Variants of a nanobody against a TIGR02450 family Trp-rich protein

The starting design was a 122-residue nanobody (VHH) that sat against strands and loops of a TIGR02450 family Trp-rich protein, using all three CDRs and part of its framework. Every structure and binding outcome described here was computed rather than measured.

Target sequence: MQSRAIRKLLHSKWTAQQVVDKQKHFIVTKLIEPECPDAPISEVEIEAVMTKRSRIISWRELDNPSHWKRGW

Starting nanobody: QWQLVESGGGLVQAGGSLRLSCTASGFTISTVVVGWYRQTAGNEREWVAFIETDGETAYADSVKGRFTISRDNAKNTVYLQMNSLKPEDTAVYYCAASDVSDESPRPDGLYWGQGTPVTVSS

Structure prediction before any mutation:
């Protein structure tokens, strides 16, 4: 069951704890609609602030404190 | 209050060089990450280069080897040296500084300058 808390991820700010390609600060820019319309949202799009490059991740990755810290 | 002012744009022949300047006021430029971006009509701004607070640099693939970003802390200024210019480099160039405080009113985390136009003729 998808919690309402996932919708609060949109526009949230995150700091990578393991920096890759010098991309440290990120913003969640989209909630990815699942292929099945009844399925819960499982993925988000994040965008690196400085490069504006985006990628899709499972929102559960944001709960891993070795990889992500909430806020900038 | 923070201000960023770009200068140094203009018209140049292909193969030529320009140096763009981005001067900060209201804050110390070495305390933030500063990037250069460029935009052509009808397109989103494209990242070109940035310089970290510790002086480390990164470049988009399309400009590596031709462009160099640098910082002069005494002048509170970041530069973009653009060599071997191509007509494809024609754009309005913007500098932006990271404002990644959670209190920032910036929706994208960046404080933008006004832009300086660059035209590279063939």
């Amino acid at each position: 069951m998808q919690s309402r808390a996932i919708r609060k991820l949109l526009h949230s700010k995150w700091t990578a704890q393991q920096v890759v390609d010098k991309q440290k600060h990120f913003i969640v820019t989209k909630l990815i609609e699942p292929e099945c319309p009844d399925a819960p949202i499982s993925e988000v799009e994040i965008e690196a602030v400085m490069t504006k490059r985006s990628r899709i991740i499972s929102w559960r990755e944001l709960d891993n404190p070795s990889h992500w810290k909430r806020g900038w | 209050q923070w201000q960023l002012v770009e200068s140094g744009g203009g018209l140049v022949q292909a193969g030529g060089s320009l140096r763009l300047s981005c001067t900060a006021s209201g804050f110390t430029i070495s305390t933030v990450v500063v990037g250069w971006y460029r935009q052509t009509a009808g397109n989103e701004r494209e990242w070109v280069a940035f310089i970290e607070t510790d002086g480390e640099t990164a470049y988009a693939d399309s400009v590596k080897g031709r462009f160099t970003i640098s910082r002069d802390n005494a002048k509170n200024t970041v530069y973009l040296q653009m060599n071997s210019l191509k007509p494809e480099d024609t754009a309005v160039y913007y500098c932006a500084a990271s404002d990644v405080s959670d209190e920032s009113p910036r929706p994208d985390g960046l404080y933008w300058g006004q832009g300086t136009p660059v035209t590279v003729s063939s």

Residues are numbered sequentially along each chain, without an antibody scheme. Target Met50 lay at the centre of the site, surrounded by the nanobody's Val33, Tyr37, Phe50 and Leu110, with Tyr37 also hydrogen bonding to its backbone. CDR2 held target Lys22 through Phe50, Glu56 and Thr57, while CDR3 reached target His25 and Trp72. In the framework, Trp47 rested against target Thr51 and Arg53, and Trp112 against target Lys52. All mutations were in the nanobody, and each variant was compared with its parent, the best design up to that point.

The CDR3 variant p.Leu110Phe was predicted to bind far worse. Leu110 had packed against target Val49 and Met50, and with phenylalanine there the nanobody could not be placed reliably. Both side chains are hydrophobic, so the likely difficulty was shape: a broad, rigid ring may not fit where a branched aliphatic group did.

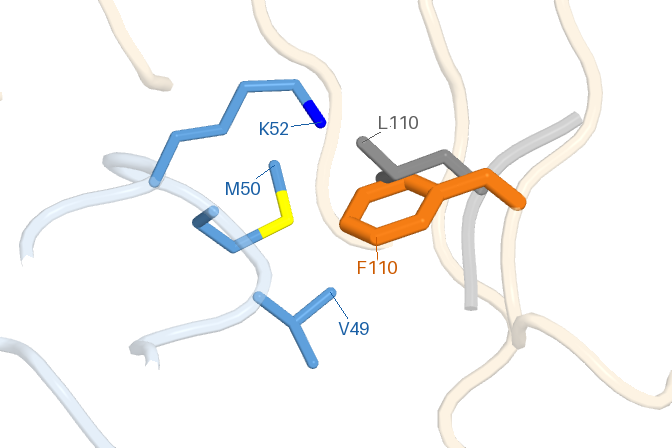
Close-up of p.Leu110Phe laid onto the parent's pose, with the old side chain gray, the new one orange, and target Val49, Met50 and Lys52 blue. Only one of the repeated predictions is pictured each time, with dashes for its possible hydrogen bonds; a bond that most other predictions lack is treated as absent in the text.

With p.Asp99Leu and p.Pro107Phe together in CDR3, the modelled interface deteriorated sharply. Asp99 had only grazed target Trp72, as Pro107 had target Ile27, and no dependable binding mode remained. Such faint contacts explain little. Losing a charge and a backbone-restraining proline may have changed the shape of the loop.

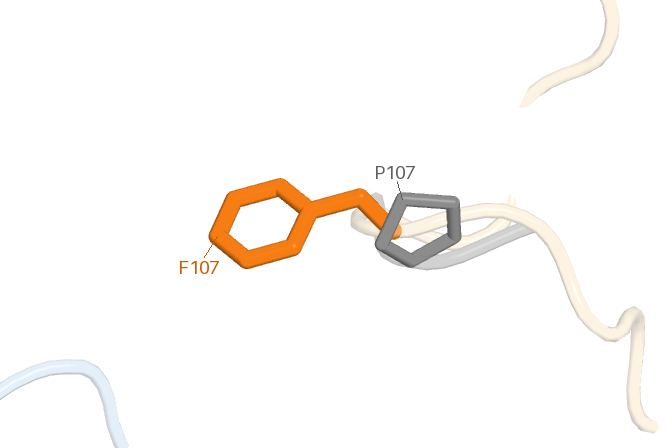
The p.Pro107Phe mutation overlaid on the parent's pose, with no target residue near enough to draw.

In CDR2, p.Glu56Gln was predicted to destabilize the complex greatly. Glu56 had formed a salt bridge with target Lys22, whereas the variant had no convincing bound arrangement. Glutamine keeps the length of glutamate and can still form hydrogen bonds, which suggests that the negative charge was what mattered opposite this lysine.

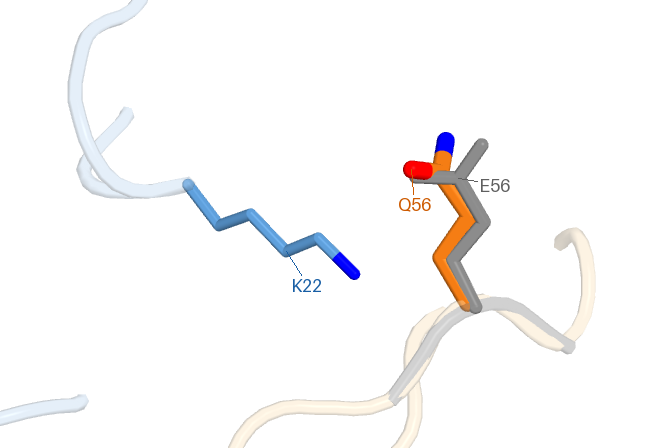
The p.Glu56Gln mutation and target Lys22, shown in the parent's pose.

A variant carrying p.Ser98Thr and p.Leu110Asp, both in CDR3, was predicted to bind worse. Ser98 had made only glancing contact with target Met50, while Leu110 had covered both that residue and Val49. The variant's placement was uncertain. A carboxylate is costly to bury against nonpolar side chains, making Asp110 a plausible cause, though the threonine may have contributed.

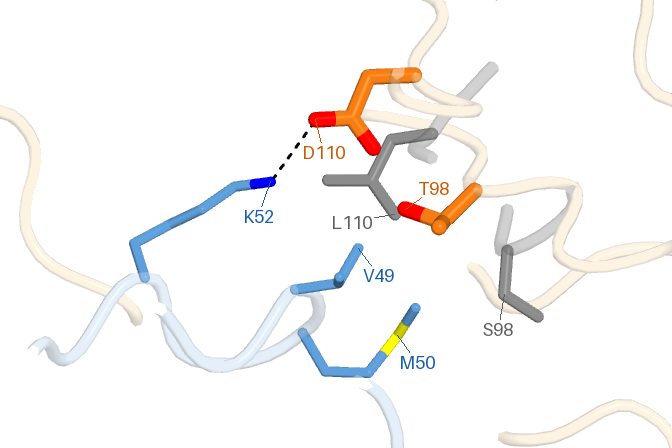
The p.Leu110Asp and p.Ser98Thr mutations with target Val49, Met50 and Lys52.

The mutation p.Ser104Trp gave a nanobody predicted to bind much worse. This CDR3 serine had just brushed target Lys13, and no trustworthy complex emerged with tryptophan. Since there was little direct contact to lose, the bulky indole may have crowded its surroundings or altered how the loop lay.

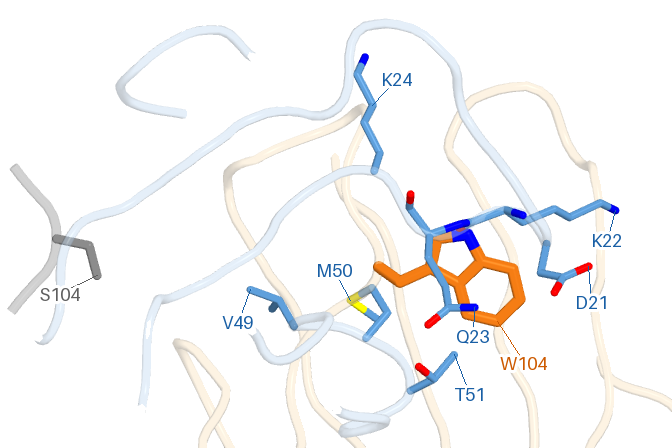
The p.Ser104Trp variant superimposed on the parent's pose, with target residues including Lys22, Lys24, Val49 and Met50.

Combining p.Val100Leu with p.Leu110Arg in CDR3 was predicted to destabilize the complex severely. Val100 had lain against target His25 and Trp72, and Leu110 against target Val49 and Met50; the variant found no well-defined position. Arginine would bring a positive charge to a nonpolar patch near target Lys52, a probable mismatch, but this variant alone could not separate the two mutations.

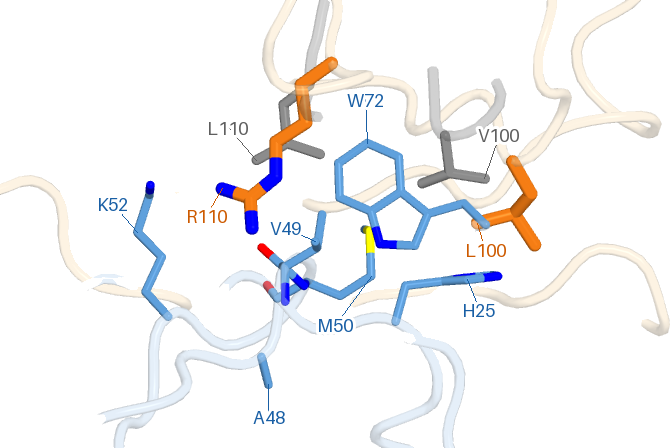
The p.Leu110Arg and p.Val100Leu mutations in the parent's pose, with target residues including His25, Val49, Met50, Lys52 and Trp72.

The modelled interface deteriorated greatly with p.Val34Pro in CDR1. Val34 had scarcely met target Met50, yet the proline variant could not be positioned with confidence. Proline removes a backbone hydrogen bond donor and restricts the chain, so it may have disturbed the structure that presented neighbouring Val33 to the target.

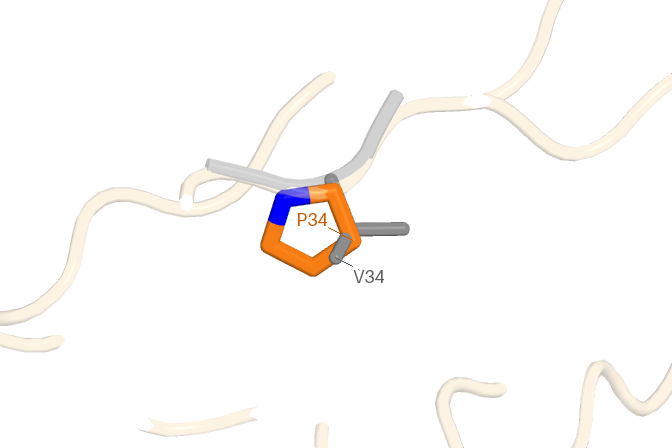
The p.Val34Pro mutation laid onto the parent's pose, with no target residue within drawing range.

The pair p.Ala58Gln in CDR2 and p.Ser104Tyr in CDR3 was predicted to bind far worse. Ala58 had lightly touched target Lys22, and Ser104 target Lys13. With both enlarged, the binding mode was unresolved. Either position may have lacked room, since a light contact does not necessarily mean there is a cavity to fill.

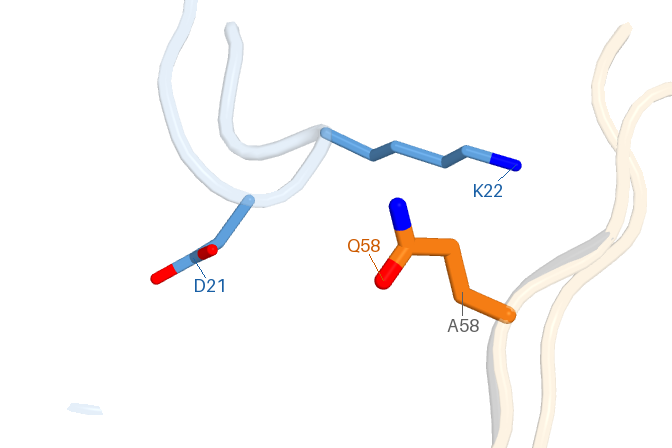
The p.Ala58Gln mutation overlaid on the parent's pose beside target Asp21 and Lys22.

Together, p.Phe50Trp in CDR2 and p.Ser104Trp in CDR3 were predicted to destabilize the complex markedly. The nanobody's Phe50 had fitted against target Lys22, Met50 and Thr51, whereas Ser104 had been peripheral, and no reliable pose survived. Because p.Ser104Trp had been very damaging alone, this result said little about whether position 50 could accept a larger ring.

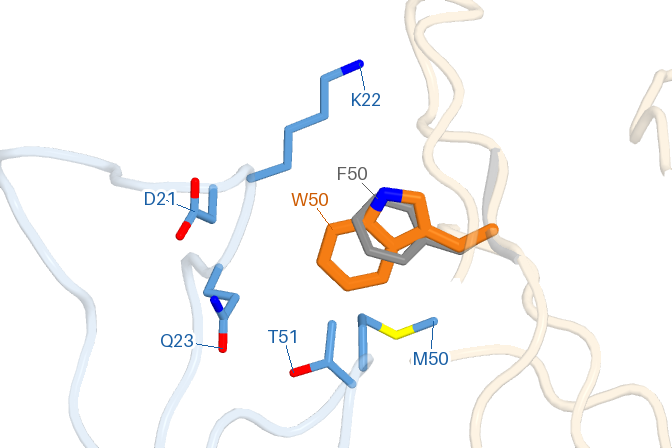
The p.Phe50Trp mutation in the parent's pose, with target Asp21, Lys22, Gln23, Met50 and Thr51.

When p.Thr57Ser in CDR2 accompanied p.Asp99Asn in CDR3, the modelled interface deteriorated badly. The backbone of Thr57 had hydrogen bonded to target Lys22, and Asp99 had skimmed target Trp72. The variant could not be placed securely, which these contacts do not readily explain: serine could in principle make the same backbone bond, and asparagine is close to aspartate in size.

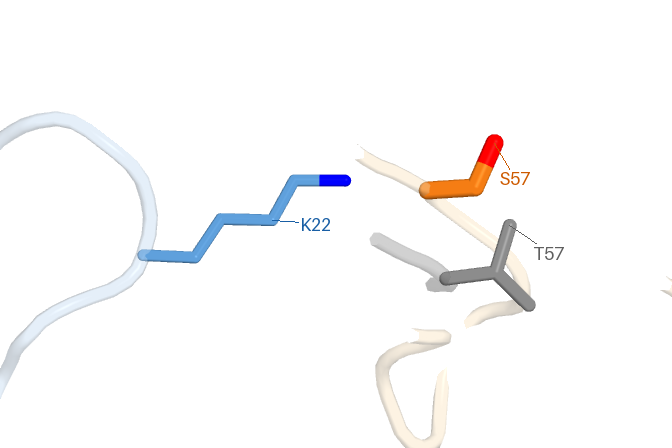
The p.Thr57Ser mutation with target Lys22.

The CDR1 variant p.Val34Phe was predicted to bind much worse. Valine's marginal contact with target Met50 gave way to a complex with no settled geometry. As both proline and phenylalanine had fared poorly here, position 34 probably mattered to the nanobody's own structure, where a large ring could be hard to accommodate.

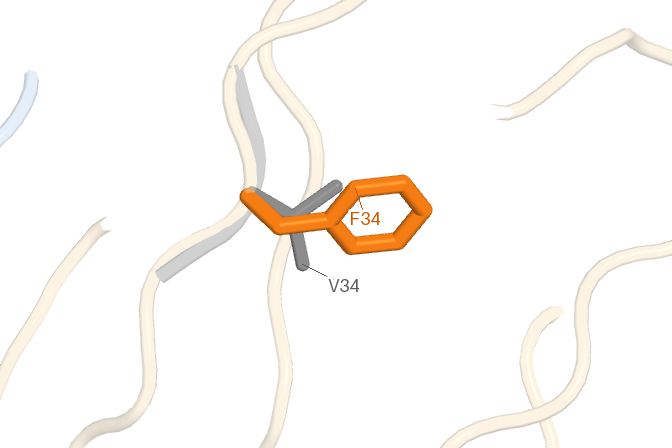
The p.Val34Phe mutation superimposed on the parent's pose, with no target residue close enough to show.

Introducing p.Ser98Gly and p.Leu110Pro into CDR3 was predicted to destabilize the complex greatly. Ser98 had hardly reached target Met50, but Leu110 had packed on both Val49 and Met50, and the variant lacked a credible pose. Glycine loosens a backbone and proline constrains it, so a distorted loop may have compounded the loss of the leucine.

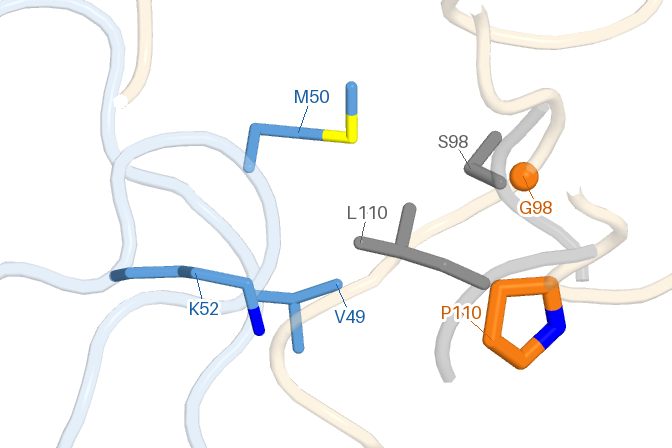
The p.Leu110Pro and p.Ser98Gly mutations laid onto the parent's pose, with target Val49, Met50 and Lys52.

With p.Glu56Asp in CDR2 and p.Val100Leu in CDR3, the nanobody was predicted to bind far better. Asp56 kept the salt bridge to target Lys22 on a shorter side chain. Leu100 retained valine's contacts with target His25 and Trp72 and also reached Val49. Fuller hydrophobic packing, a less flexible salt bridge, or both could account for the gain. The result also pointed to Arg110 as the likelier problem in the earlier variant containing Leu100. This design became the parent, carrying both mutations forward.

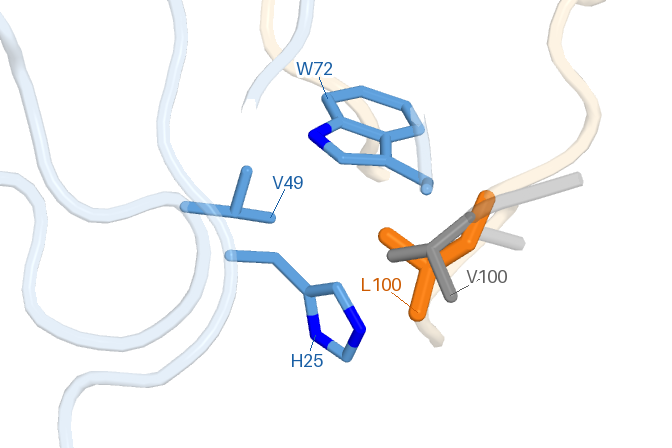
The p.Val100Leu mutation with target His25, Val49 and Trp72.

On the new parent, p.Asp102Leu in CDR3 made the modelled interface deteriorate sharply. Asp102 had hydrogen bonded through its own backbone to target Lys13, and through its side chain to the backbone of target Trp72. Leucine cannot supply that side-chain bond, which may be why the variant had no dependable placement.

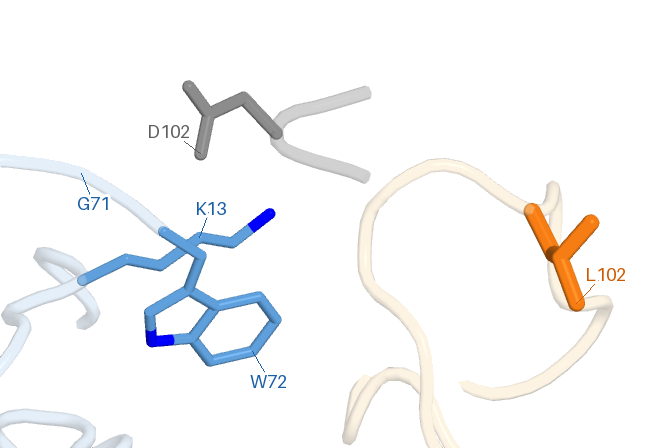
The p.Asp102Leu mutation overlaid on the parent's pose, with target Lys13, Gly71 and Trp72.

At the adjacent CDR3 position, p.Ser101Gly was predicted to destabilize the complex severely. Ser101 had made a backbone hydrogen bond to target Lys13, but Gly101 only grazed Lys13 and Trp72. New packing of the nanobody's Asp56 against target Lys22 did not compensate. Glycine has the same backbone bonding groups, so its greater flexibility probably let the loop slip out of position.

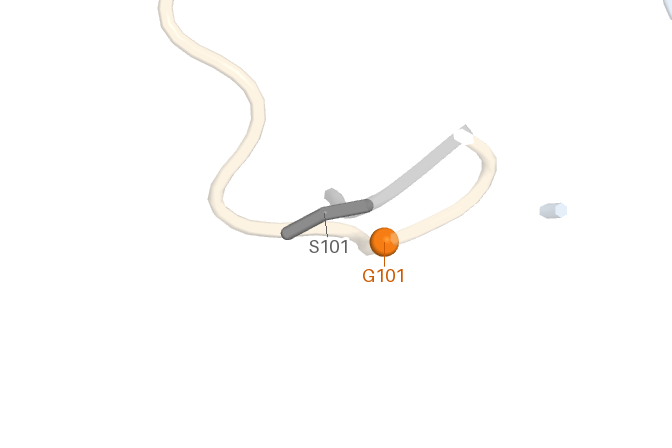
The p.Ser101Gly mutation, with no target residue near enough to draw.

A variant with p.Val34Ile in CDR1 and p.Glu52Asp in CDR2 was predicted to bind far worse. Val34 had been at the fringe of target Met50, and the nanobody's Glu52 had had no persistent target contact. Although both changes were conservative, the bound arrangement became uncertain. The contacts offer no explanation.

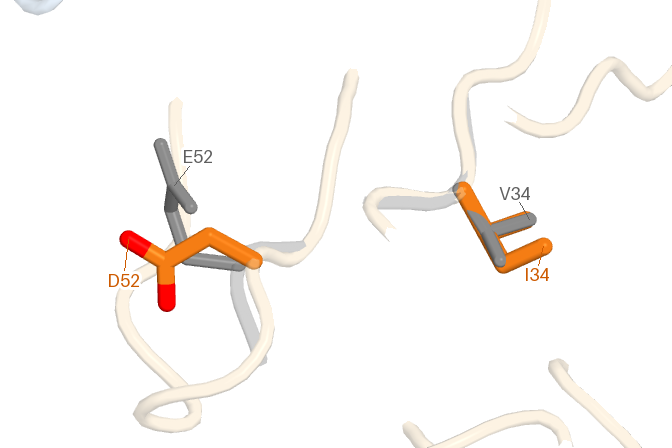
The p.Glu52Asp and p.Val34Ile mutations in the parent's pose, with no target residue within drawing range.

After p.Asp108Leu in CDR3, the modelled interface deteriorated greatly. Asp108 had been in slight contact with target Ile27, Val49 and Lys52, and the leucine variant could not be located reliably on the target. Despite its hydrophobic neighbours, aspartate may have been useful for its attraction to the lysine or for shaping the loop.

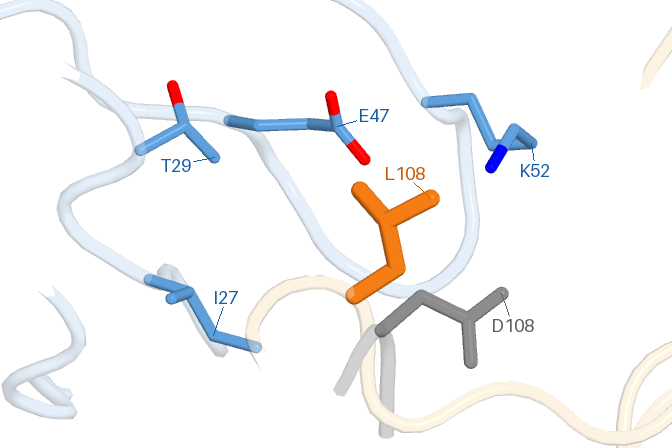
The p.Asp108Leu mutation with target Ile27, Thr29, Glu47 and Lys52.

The combination of p.Thr31Ile in CDR1 and p.Ala58Gly in CDR2 was predicted to bind much worse. Position 31 made no lasting target contact with either side chain. Ala58 packed against target Lys22 in this parent, whereas glycine only brushed it, and a new contact between the nanobody's Asp102 and target Gly71 did not make up the difference. The missing methyl group was the more visible explanation, though an indirect effect of Ile31 remained possible.

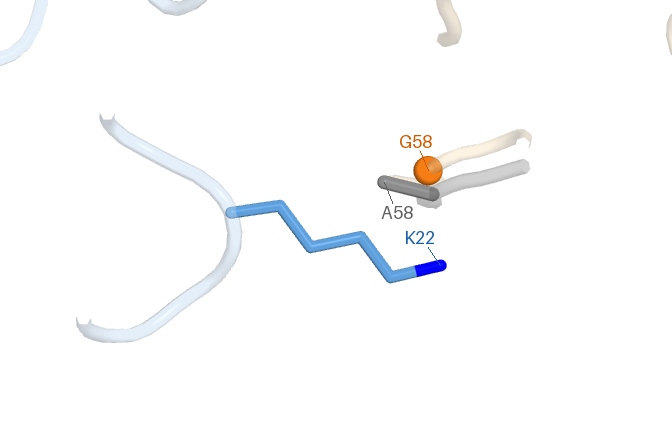
The p.Ala58Gly mutation with target Lys22.

In CDR3, p.Ser98Leu was predicted to stabilize the complex. Where serine had barely reached target Met50, leucine packed against His25, Val49, Met50 and Trp72, apparently filling a largely nonpolar space. Elsewhere, the nanobody's Trp47 exchanged its contact with target Arg53 for one with Met50, Asp56 gained packing on target Lys22, and Tyr37 lost a contact with target Lys52. The mutation was kept.

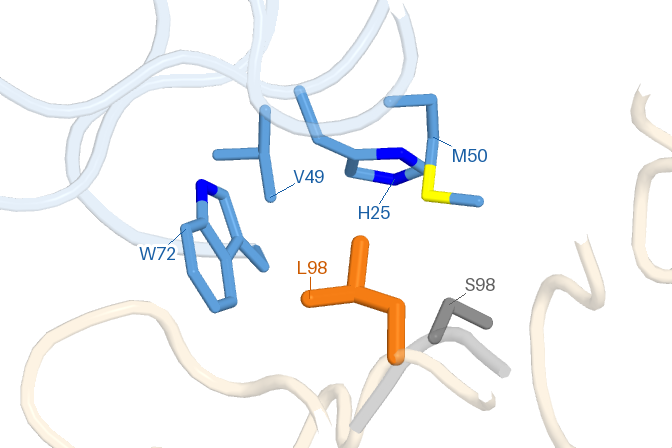
The p.Ser98Leu mutation with target His25, Val49, Met50 and Trp72.

The best design overall carried p.Glu56Asp, p.Ser98Leu and p.Val100Leu. It was predicted to bind far better than the starting nanobody, and its interface was modelled with moderate confidence.

Final nanobody: QWQLVESGGGLVQAGGSLRLSCTASGFTISTVVVGWYRQTAGNEREWVAFIETDGDTAYADSVKGRFTISRDNAKNTVYLQMNSLKPEDTAVYYCAALDLSDESPRPDGLYWGQGTPVTVSS

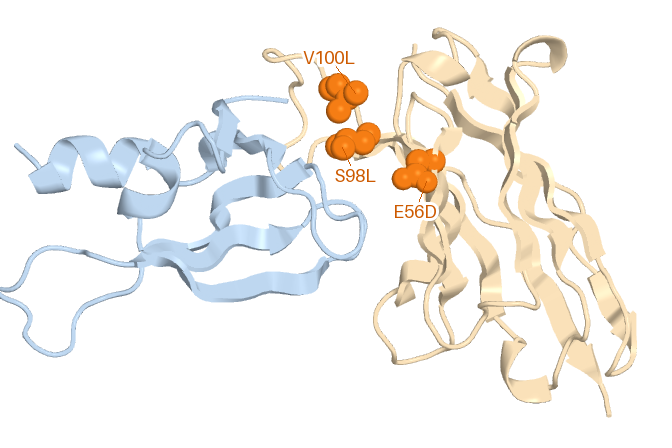
The whole final complex, with the target pale blue, the nanobody pale orange, and side chains that differ from the start as orange spheres.

Against this target, the predictions favored aliphatic packing over the patch formed by His25, Val49, Met50 and Trp72. Leucines at nanobody positions 98, 100 and 110 supplied it, with the gain from Leu98 shown by a single mutation. The nanobody's Val33 and aromatic Tyr37, Trp47 and Phe50 completed the enclosure of target Met50, and Tyr37 bonded to its backbone. Around target Lys22, the favored arrangement was an acidic side chain at nanobody position 56, a backbone hydrogen bond from Thr57, and the small methyl group of Ala58.

The predictions disfavored neutralizing nanobody position 56, putting glycine at 101, or replacing the aspartates at 102 and 108 with leucine. Every variant that replaced Val34 or Leu110, or put an aromatic ring at 104, was also predicted to bind worse, although many carried a second mutation. The favored binder thus had hydrophobic bulk where it faced the target's nonpolar patch, a negative charge opposite Lys22, and its polar CDR3 residues from 101 to 108 left in place.